Interviewer: What surface does the binder cover on this target, a DUF4351 domain-containing protein from Thiotrichaceae?

Designer: Two mostly helical stretches, where leucines, a valine and a methionine lie among charged and polar side chains. All structures and binding changes here are computed, not measured.

Interviewer: The target sequence is: MILSPVYEKSRNQAMLQGHIEERYSVVENLLKLRFGIDEALSQLIEPLVQMPREESLQLLMQCSREELLAQFEQT

The starting minibinder, our first working design, is: QQLERFSSREAYREARRLFRRYGAREARRIIRQTMRAVRRHMHGEHAEEAARRIRLEARALDIVIREEREHHHHHHQ

Backbone model:
Amino acid sequence: MILSPVYEKSRNQAMLQGHIEERYSVVENLLKLRFGIDEALSQLIEPLVQMPREESLQLLMQCSREELLAQFEQT
Amino acid sequence: QQLERFSSREAYREARRLFRRYGAREARRIIRQTMRAVRRHMHGEHAEEAARRIRLEARALDIVIREEREHHHHHHQ
């Protein structure tokens, strides 16, 4: 009935996926809440996830749309 | 000199946008998830300011949802 190694591998994989998805989900939901999300803002999700969590949340709660986009310009 | 302040009018506008795009259930879920993230990962005055803002938006969303129910009630006379 139970194949222990396969069952545990599946569970660990689901936990890791859930953790990763939660990081992205929080950034996405904050963008939705503050501004509504569009193509320009969706491009900020990856760099915001790569920042320390407290710093990214602080930016997401404090910056205007314009300030947030300016924060991540290629310079 | 004017100080920039997050207002109930801004909270209402943001809550309406969220409601119209995602509906009541999803909008509430987004706000709850955001509050949880702020409480877990932010500290000090920044966390207090963020929580205050999210509370205002949650209250605004309740108002928006109530207004929508009142419109449906009047039409169902």
């Amino acid at each position: 009935m139970i194949l222990s190694p396969v069952y545990e591998k599946s569970r660990n994989q689901a936990m890791l996926q859930g953790h990763i998805e939660e990081r992205y989900s929080v950034v996405e939901n904050l963008l939705k809440l503050r501004f509504g999300i569009d193509e320009a803002l969706s491009q900020l999700i990856e760099p915001l996830v790569q920042m320390p969590r407290e710093e990214s949340l602080q930016l997401l709660m404090q910056c205007s749309r314009e300030e947030l986009l300016a924060q991540f310009e290629q310079t | 000199q004017q100080l920039e302040r997050f207002s109930s009018r801004e909270a209402y506008r943001e809550a309406r946008r969220l409601f119209r795009r995602y509906g009541a259930r999803e909008a509430r879920r987004i706000i709850r998830q955001t509050m949880r993230a702020v409480r877990r990962h932010m500290h000090g005055e920044h966390a207090e300011e963020a929580a205050r803002r999210i509370r205002l938006e949650a209250r605004a969303l309740d108002i928006v949802i109530r207004e929508e129910r009142e419109h449906h009630h009047h039409h169902h006379q």

How do they meet?

Designer: The binder's first helix lies against target K32 to F35. Its second runs from target S25 to L33 and on to R53 and L57. The following loop and third helix cover target E54 to Q62, and that helix also reaches L33 and R34.

Interviewer: What happens to a mutant with the binder swaps R21A and I31K?

Designer: It is predicted to bind worse. In helix 1, R21 only grazes target I37, and alanine makes no lasting contact. In helix 2, I31 rests against target L33, while lysine hardly reaches it. Putting a charge in place of hydrophobic packing may be the cost, but the swaps aren't separated.

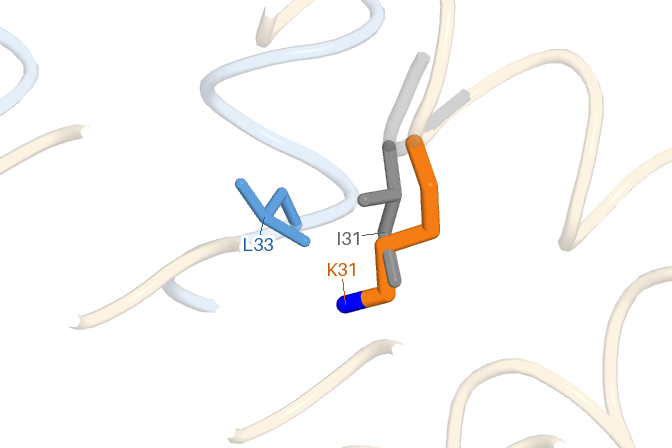
I31K beside target L33, with the old side chain gray, the new one orange and target residues blue. The close-ups each come from a single predicted structure, whose polar contacts are dashed; the text follows the consensus of the predictions, so the two can differ.

Interviewer: And A50I, in helix 3?

Designer: That is expected to hurt. Both alanine and isoleucine sit against target M61, so the contacts don't explain it. The branched side chain may be too bulky there.

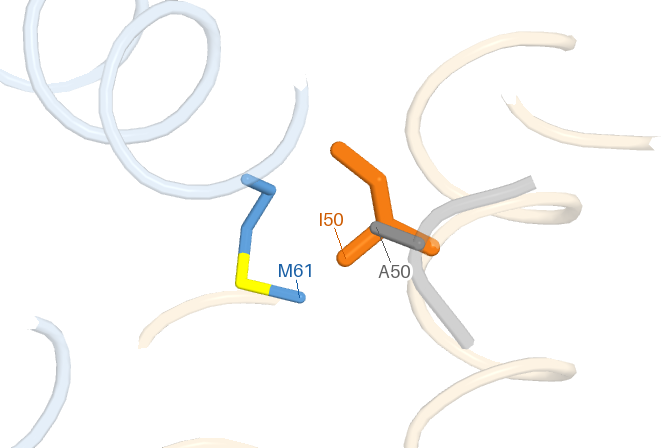
A50I beside target M61.

Interviewer: What about R17S, in helix 1?

Designer: The predicted effect is neutral. Arginine lies against target F35 and serine has no steady partner, yet this design seems to tolerate the loss.

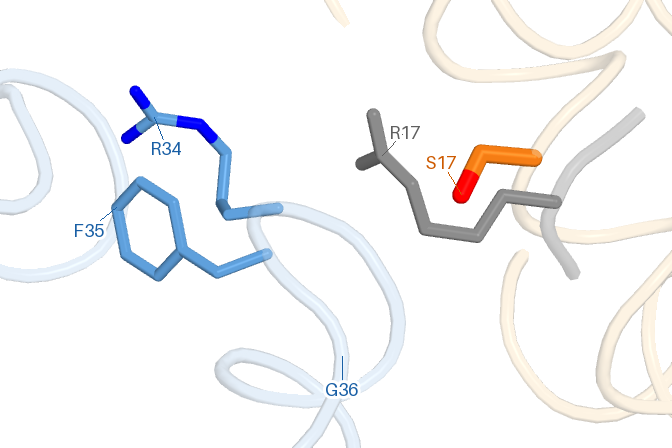
R17S with target R34, F35 and G36.

Interviewer: Suppose R17Y is paired with I54V, in helix 3.

Designer: The predicted effect is negative. Tyrosine leaves target F35 and just brushes G36, while the shorter valine nearly loses target M61. Since serine gives up F35 without penalty, I suspect the thinner packing on M61, though tyrosine could carry its own cost.

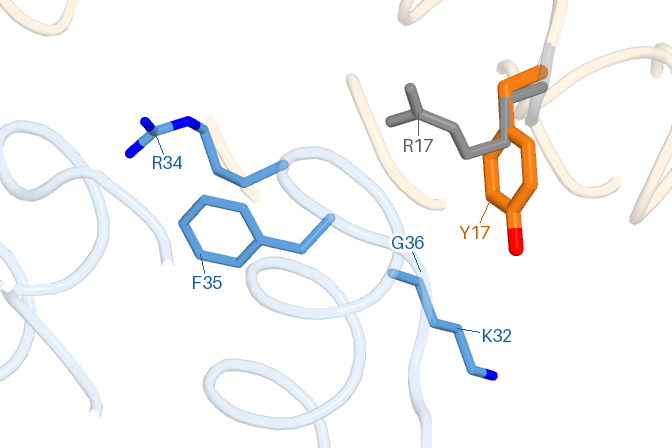
R17Y with target K32, R34, F35 and G36.

Interviewer: How about A37G in helix 2 with E49G in helix 3?

Designer: Predicted binding is about the same. Glycine 37 loses most of alanine's contact with target V26, and position 49 has no steady partner either way. Binder H41 lets go of target R53, but binder E14 gains a salt bridge to target R34, among other shifts that may compensate.

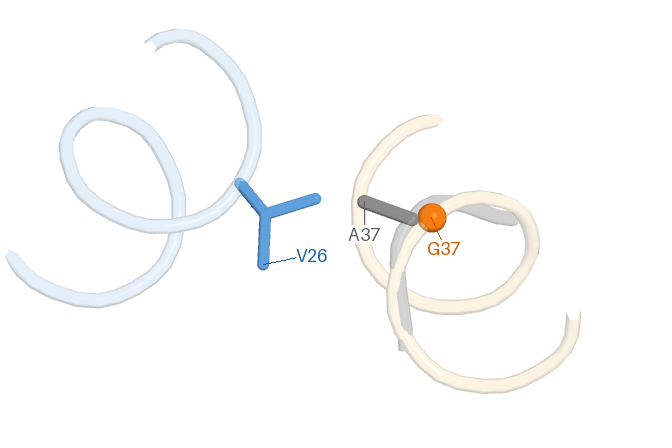
A37G near target V26, with the old binder laid onto the new pose.

Interviewer: What do H46K and E57Y do together in helix 3?

Designer: This mutant is predicted to bind better and becomes the working design. Lysine stays against target Q58 but drops histidine's hydrogen bonds to Q58 and Q62. Tyrosine keeps glutamate's contact with target L33, and also packs against and hydrogen-bonds to R34. A ring with a hydroxyl plausibly suits a leucine beside an arginine, though neither swap can take sole credit.

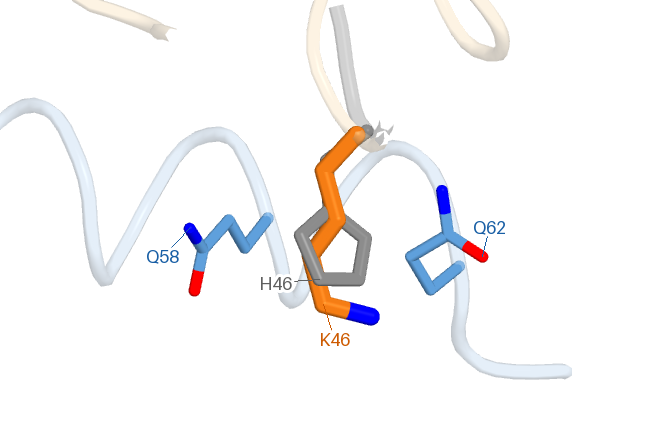
H46K with target Q58 and Q62.

Interviewer: On that design, what about R29N and A37W, in helix 2?

Designer: They are expected to hurt a lot. Binder R29 only skims target N29, and asparagine loses that touch. Tryptophan keeps alanine's contacts with target V26 and L57 and adds R53, but binder Q33, H41 and M42 each lose a contact. The large ring may wedge the surfaces apart.

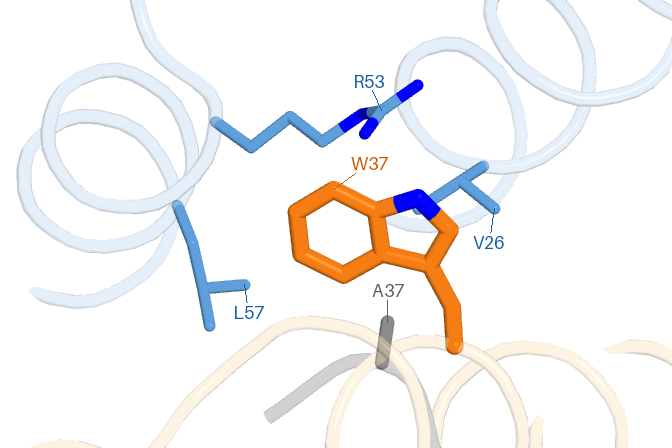
A37W with target V26, R53 and L57.

Interviewer: And A58Q, in helix 3?

Designer: Binding is predicted to stay much the same, so it isn't kept. Neither side chain contacts the target steadily.

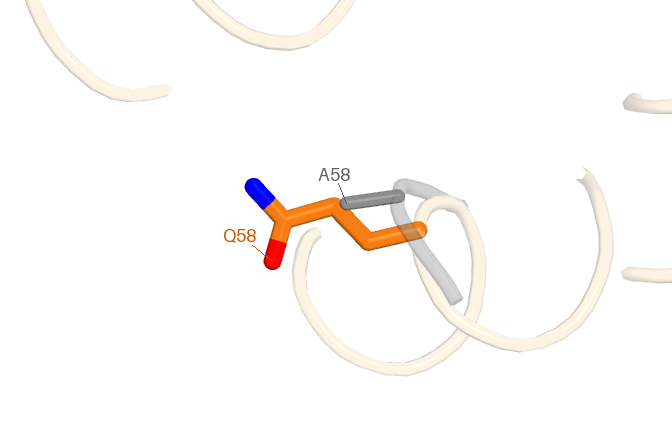
A58Q, with no target residue close enough to draw.

Interviewer: What does Y22R do in helix 1?

Designer: It is predicted to bind far worse. Tyrosine lies against target K32, whereas arginine brings a positive charge close to that lysine, so repulsion is a likely cause. Binder L18 also loses K32, and contacts along helix 2 rearrange.

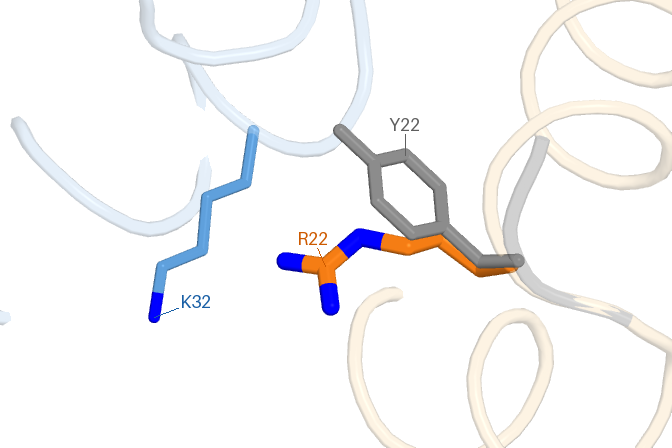
Y22R beside target K32, with the old binder laid onto the new pose.

Interviewer: Back at position 17, what about R17A?

Designer: The predicted effect is negative. In this working design, R17 hydrogen-bonds to the backbone of target L33 and R34 as well as lying against F35, and alanine does none of that. The starting design lacks those bonds, which may be why serine is tolerated there.

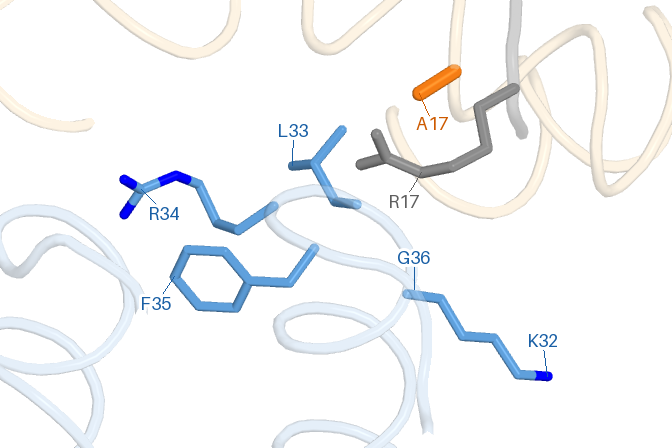
R17A with target K32, L33, R34, F35 and G36.

Interviewer: And R21Q on its own?

Designer: It is expected to make little difference, and isn't kept. Arginine grazes target G36 and I37, and glutamine only G36, so there seems little to lose at this edge.

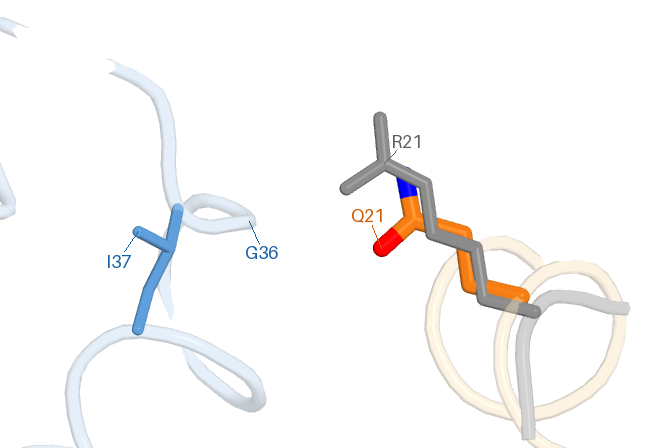
R21Q with target G36 and I37.

Interviewer: What of I31L with Q33R, both in helix 2?

Designer: The predicted effect is strongly negative. Leucine packs against target L33, which isoleucine now only brushes. But Q33 hydrogen-bonds to target S25 and N29 and touches V26, while arginine merely leans on N29. Losing the amide's bonds is the likelier cause, though the pair leaves that open.

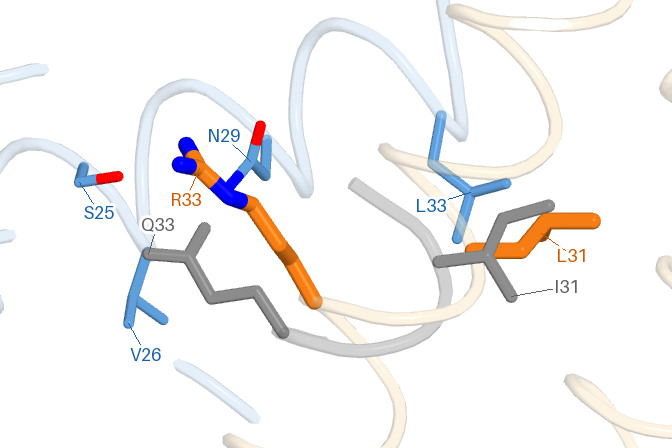
Q33R and I31L with target S25, V26, N29 and L33.

Interviewer: How do the loop swaps E4S and M42K fare?

Designer: The mutant is predicted to bind far worse, and no reliable bound arrangement emerges, so its contacts can't be read. Beforehand, E4 hardly touches target Q62, while M42 rests on L57 and Q58. Placing a charge by that leucine could be the trouble, but that is a guess.

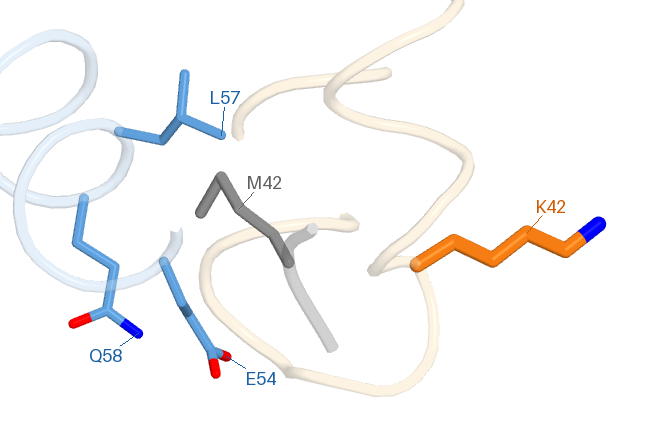
M42K with target E54, L57 and Q58, with the mutant laid onto the earlier design's pose.

Interviewer: What about K46R?

Designer: The predicted effect is neutral, and lysine stays. Both long, positive side chains lie along target Q58. Arginine adds a hydrogen bond to it, while binder H41 loses target L57.

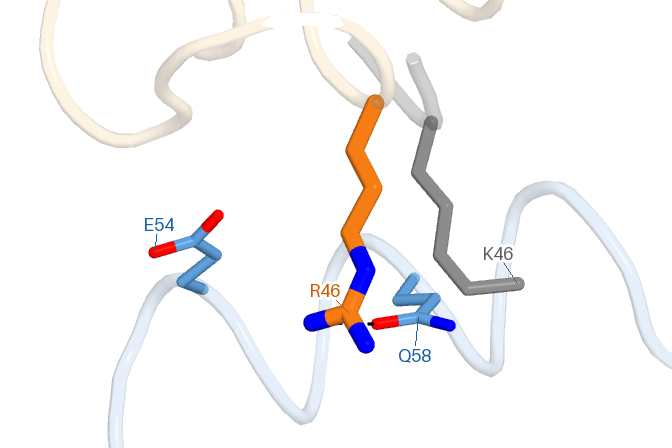
K46R with target E54 and Q58.

Interviewer: And H41R in helix 2 with R53M in helix 3?

Designer: That is expected to hurt badly. Arginine 41 keeps histidine's contacts with target R53 and L57, but sets its charge near that target arginine. Methionine 53 stays on target M61 and removes a like-charge pairing with R34, yet forfeits a hydrogen bond to M61's backbone. The new repulsion, the lost bond or both could be responsible.

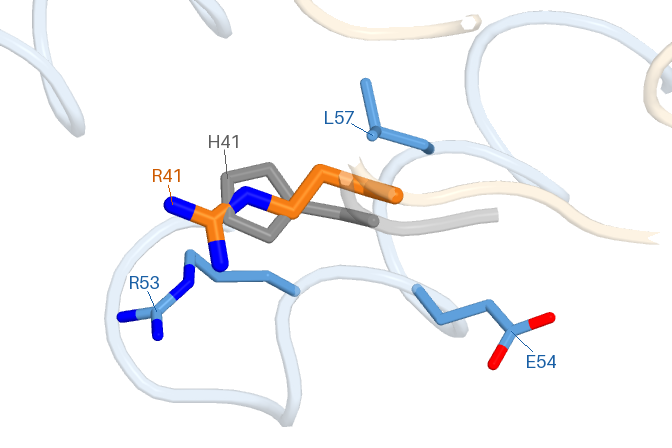
H41R with target R53, E54 and L57.

Interviewer: What does K46S do?

Designer: It is predicted to bind worse. Serine hydrogen-bonds to target Q62 but gives up the packing along Q58 that histidine, lysine and arginine all provide. That suggests reach matters more here than one extra bond.

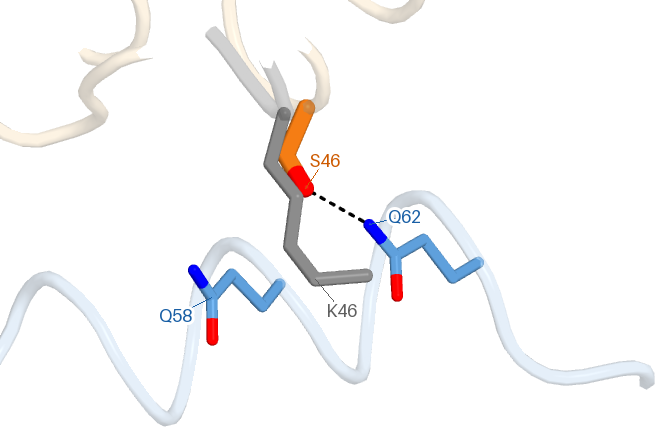
K46S with target Q58 and Q62.

Interviewer: And E10Q, in helix 1?

Designer: It is expected to help, and joins the working design. Glutamate has no steady contact, and glutamine only grazes target R34. Binder R53 no longer sits close to R34's like charge, while binder H41 loses target L57. The benefit may be indirect, since the swap's own contact explains little.

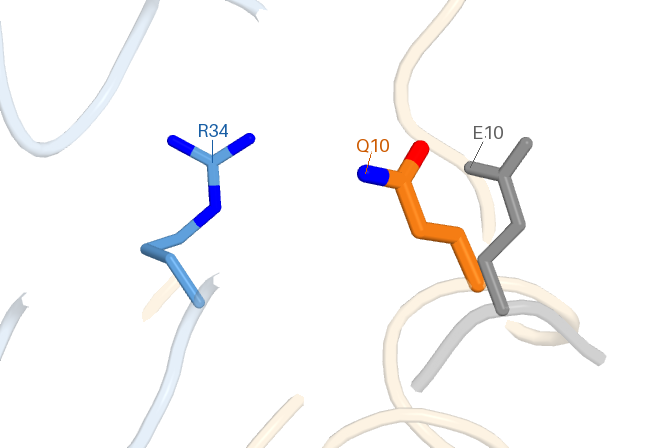
E10Q near target R34.

Interviewer: What about K46Y with Y57A?

Designer: The predicted effect is large and negative. Tyrosine 46 keeps lysine's packing and current hydrogen bond with target Q58, and adds E54 and L57. Alanine 57 loses the bond to target R34 and scarcely reaches L33. Binder Q33 also loses its bonds to target S25 and N29. Removing the ring at 57 may be the cost, or the new ring may shift the binder.

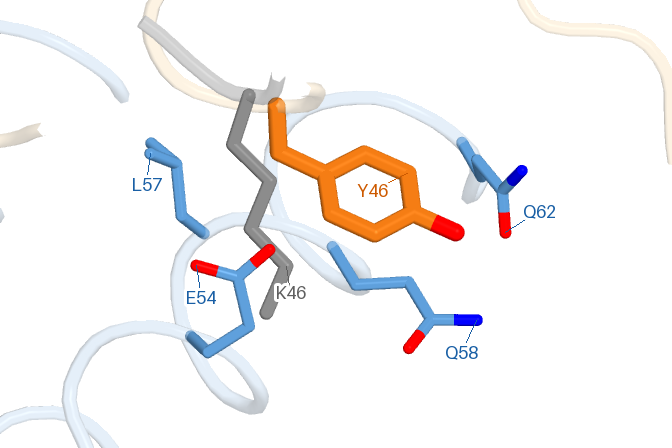
K46Y with target E54, L57, Q58 and Q62, with the old binder laid onto the new pose.

Interviewer: Which design comes out best overall?

Designer: The one carrying E10Q, H46K and E57Y. It is predicted to bind far better than the start, with a confidently modelled interface.

Its sequence is: QQLERFSSRQAYREARRLFRRYGAREARRIIRQTMRAVRRHMHGEKAEEAARRIRLYARALDIVIREEREHHHHHHQ

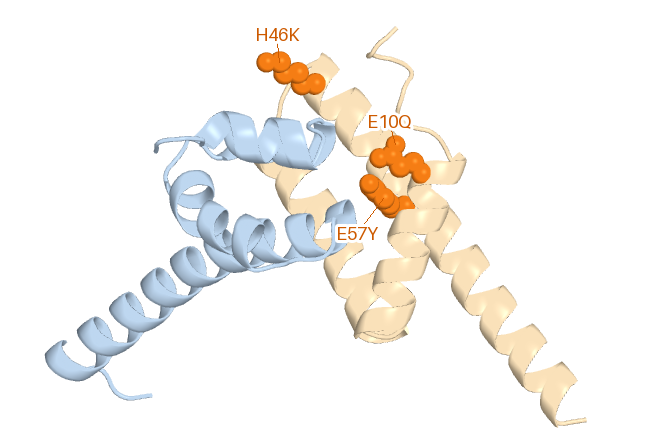
The final complex, with the target pale blue, the binder pale orange and side chains that differ from the start as orange spheres.

Interviewer: So what does this target want from a binder?

Designer: Around target K32 to F35, the predictions favor tyrosine at binder position 22, arginine at 17 to reach the backbone, and neutral glutamine at 10. They also favor a long side chain at 46, lysine or arginine, along target Q58.

On evidence from paired swaps, they favor Y57 against target L33 and R34, Q33 bonding to target S25 and N29, a small residue at 37 by target V26, and M42 against target L57. The same caution applies to H41 beside target R53, and to binder I54 and R53 on target M61.

They disfavor positive charge facing target K32, and possibly target R53, along with extra bulk at binder 50 and probably 37. Shortening side chains that carry contacts often fares poorly too, while binder positions 21 and 58 look more forgiving.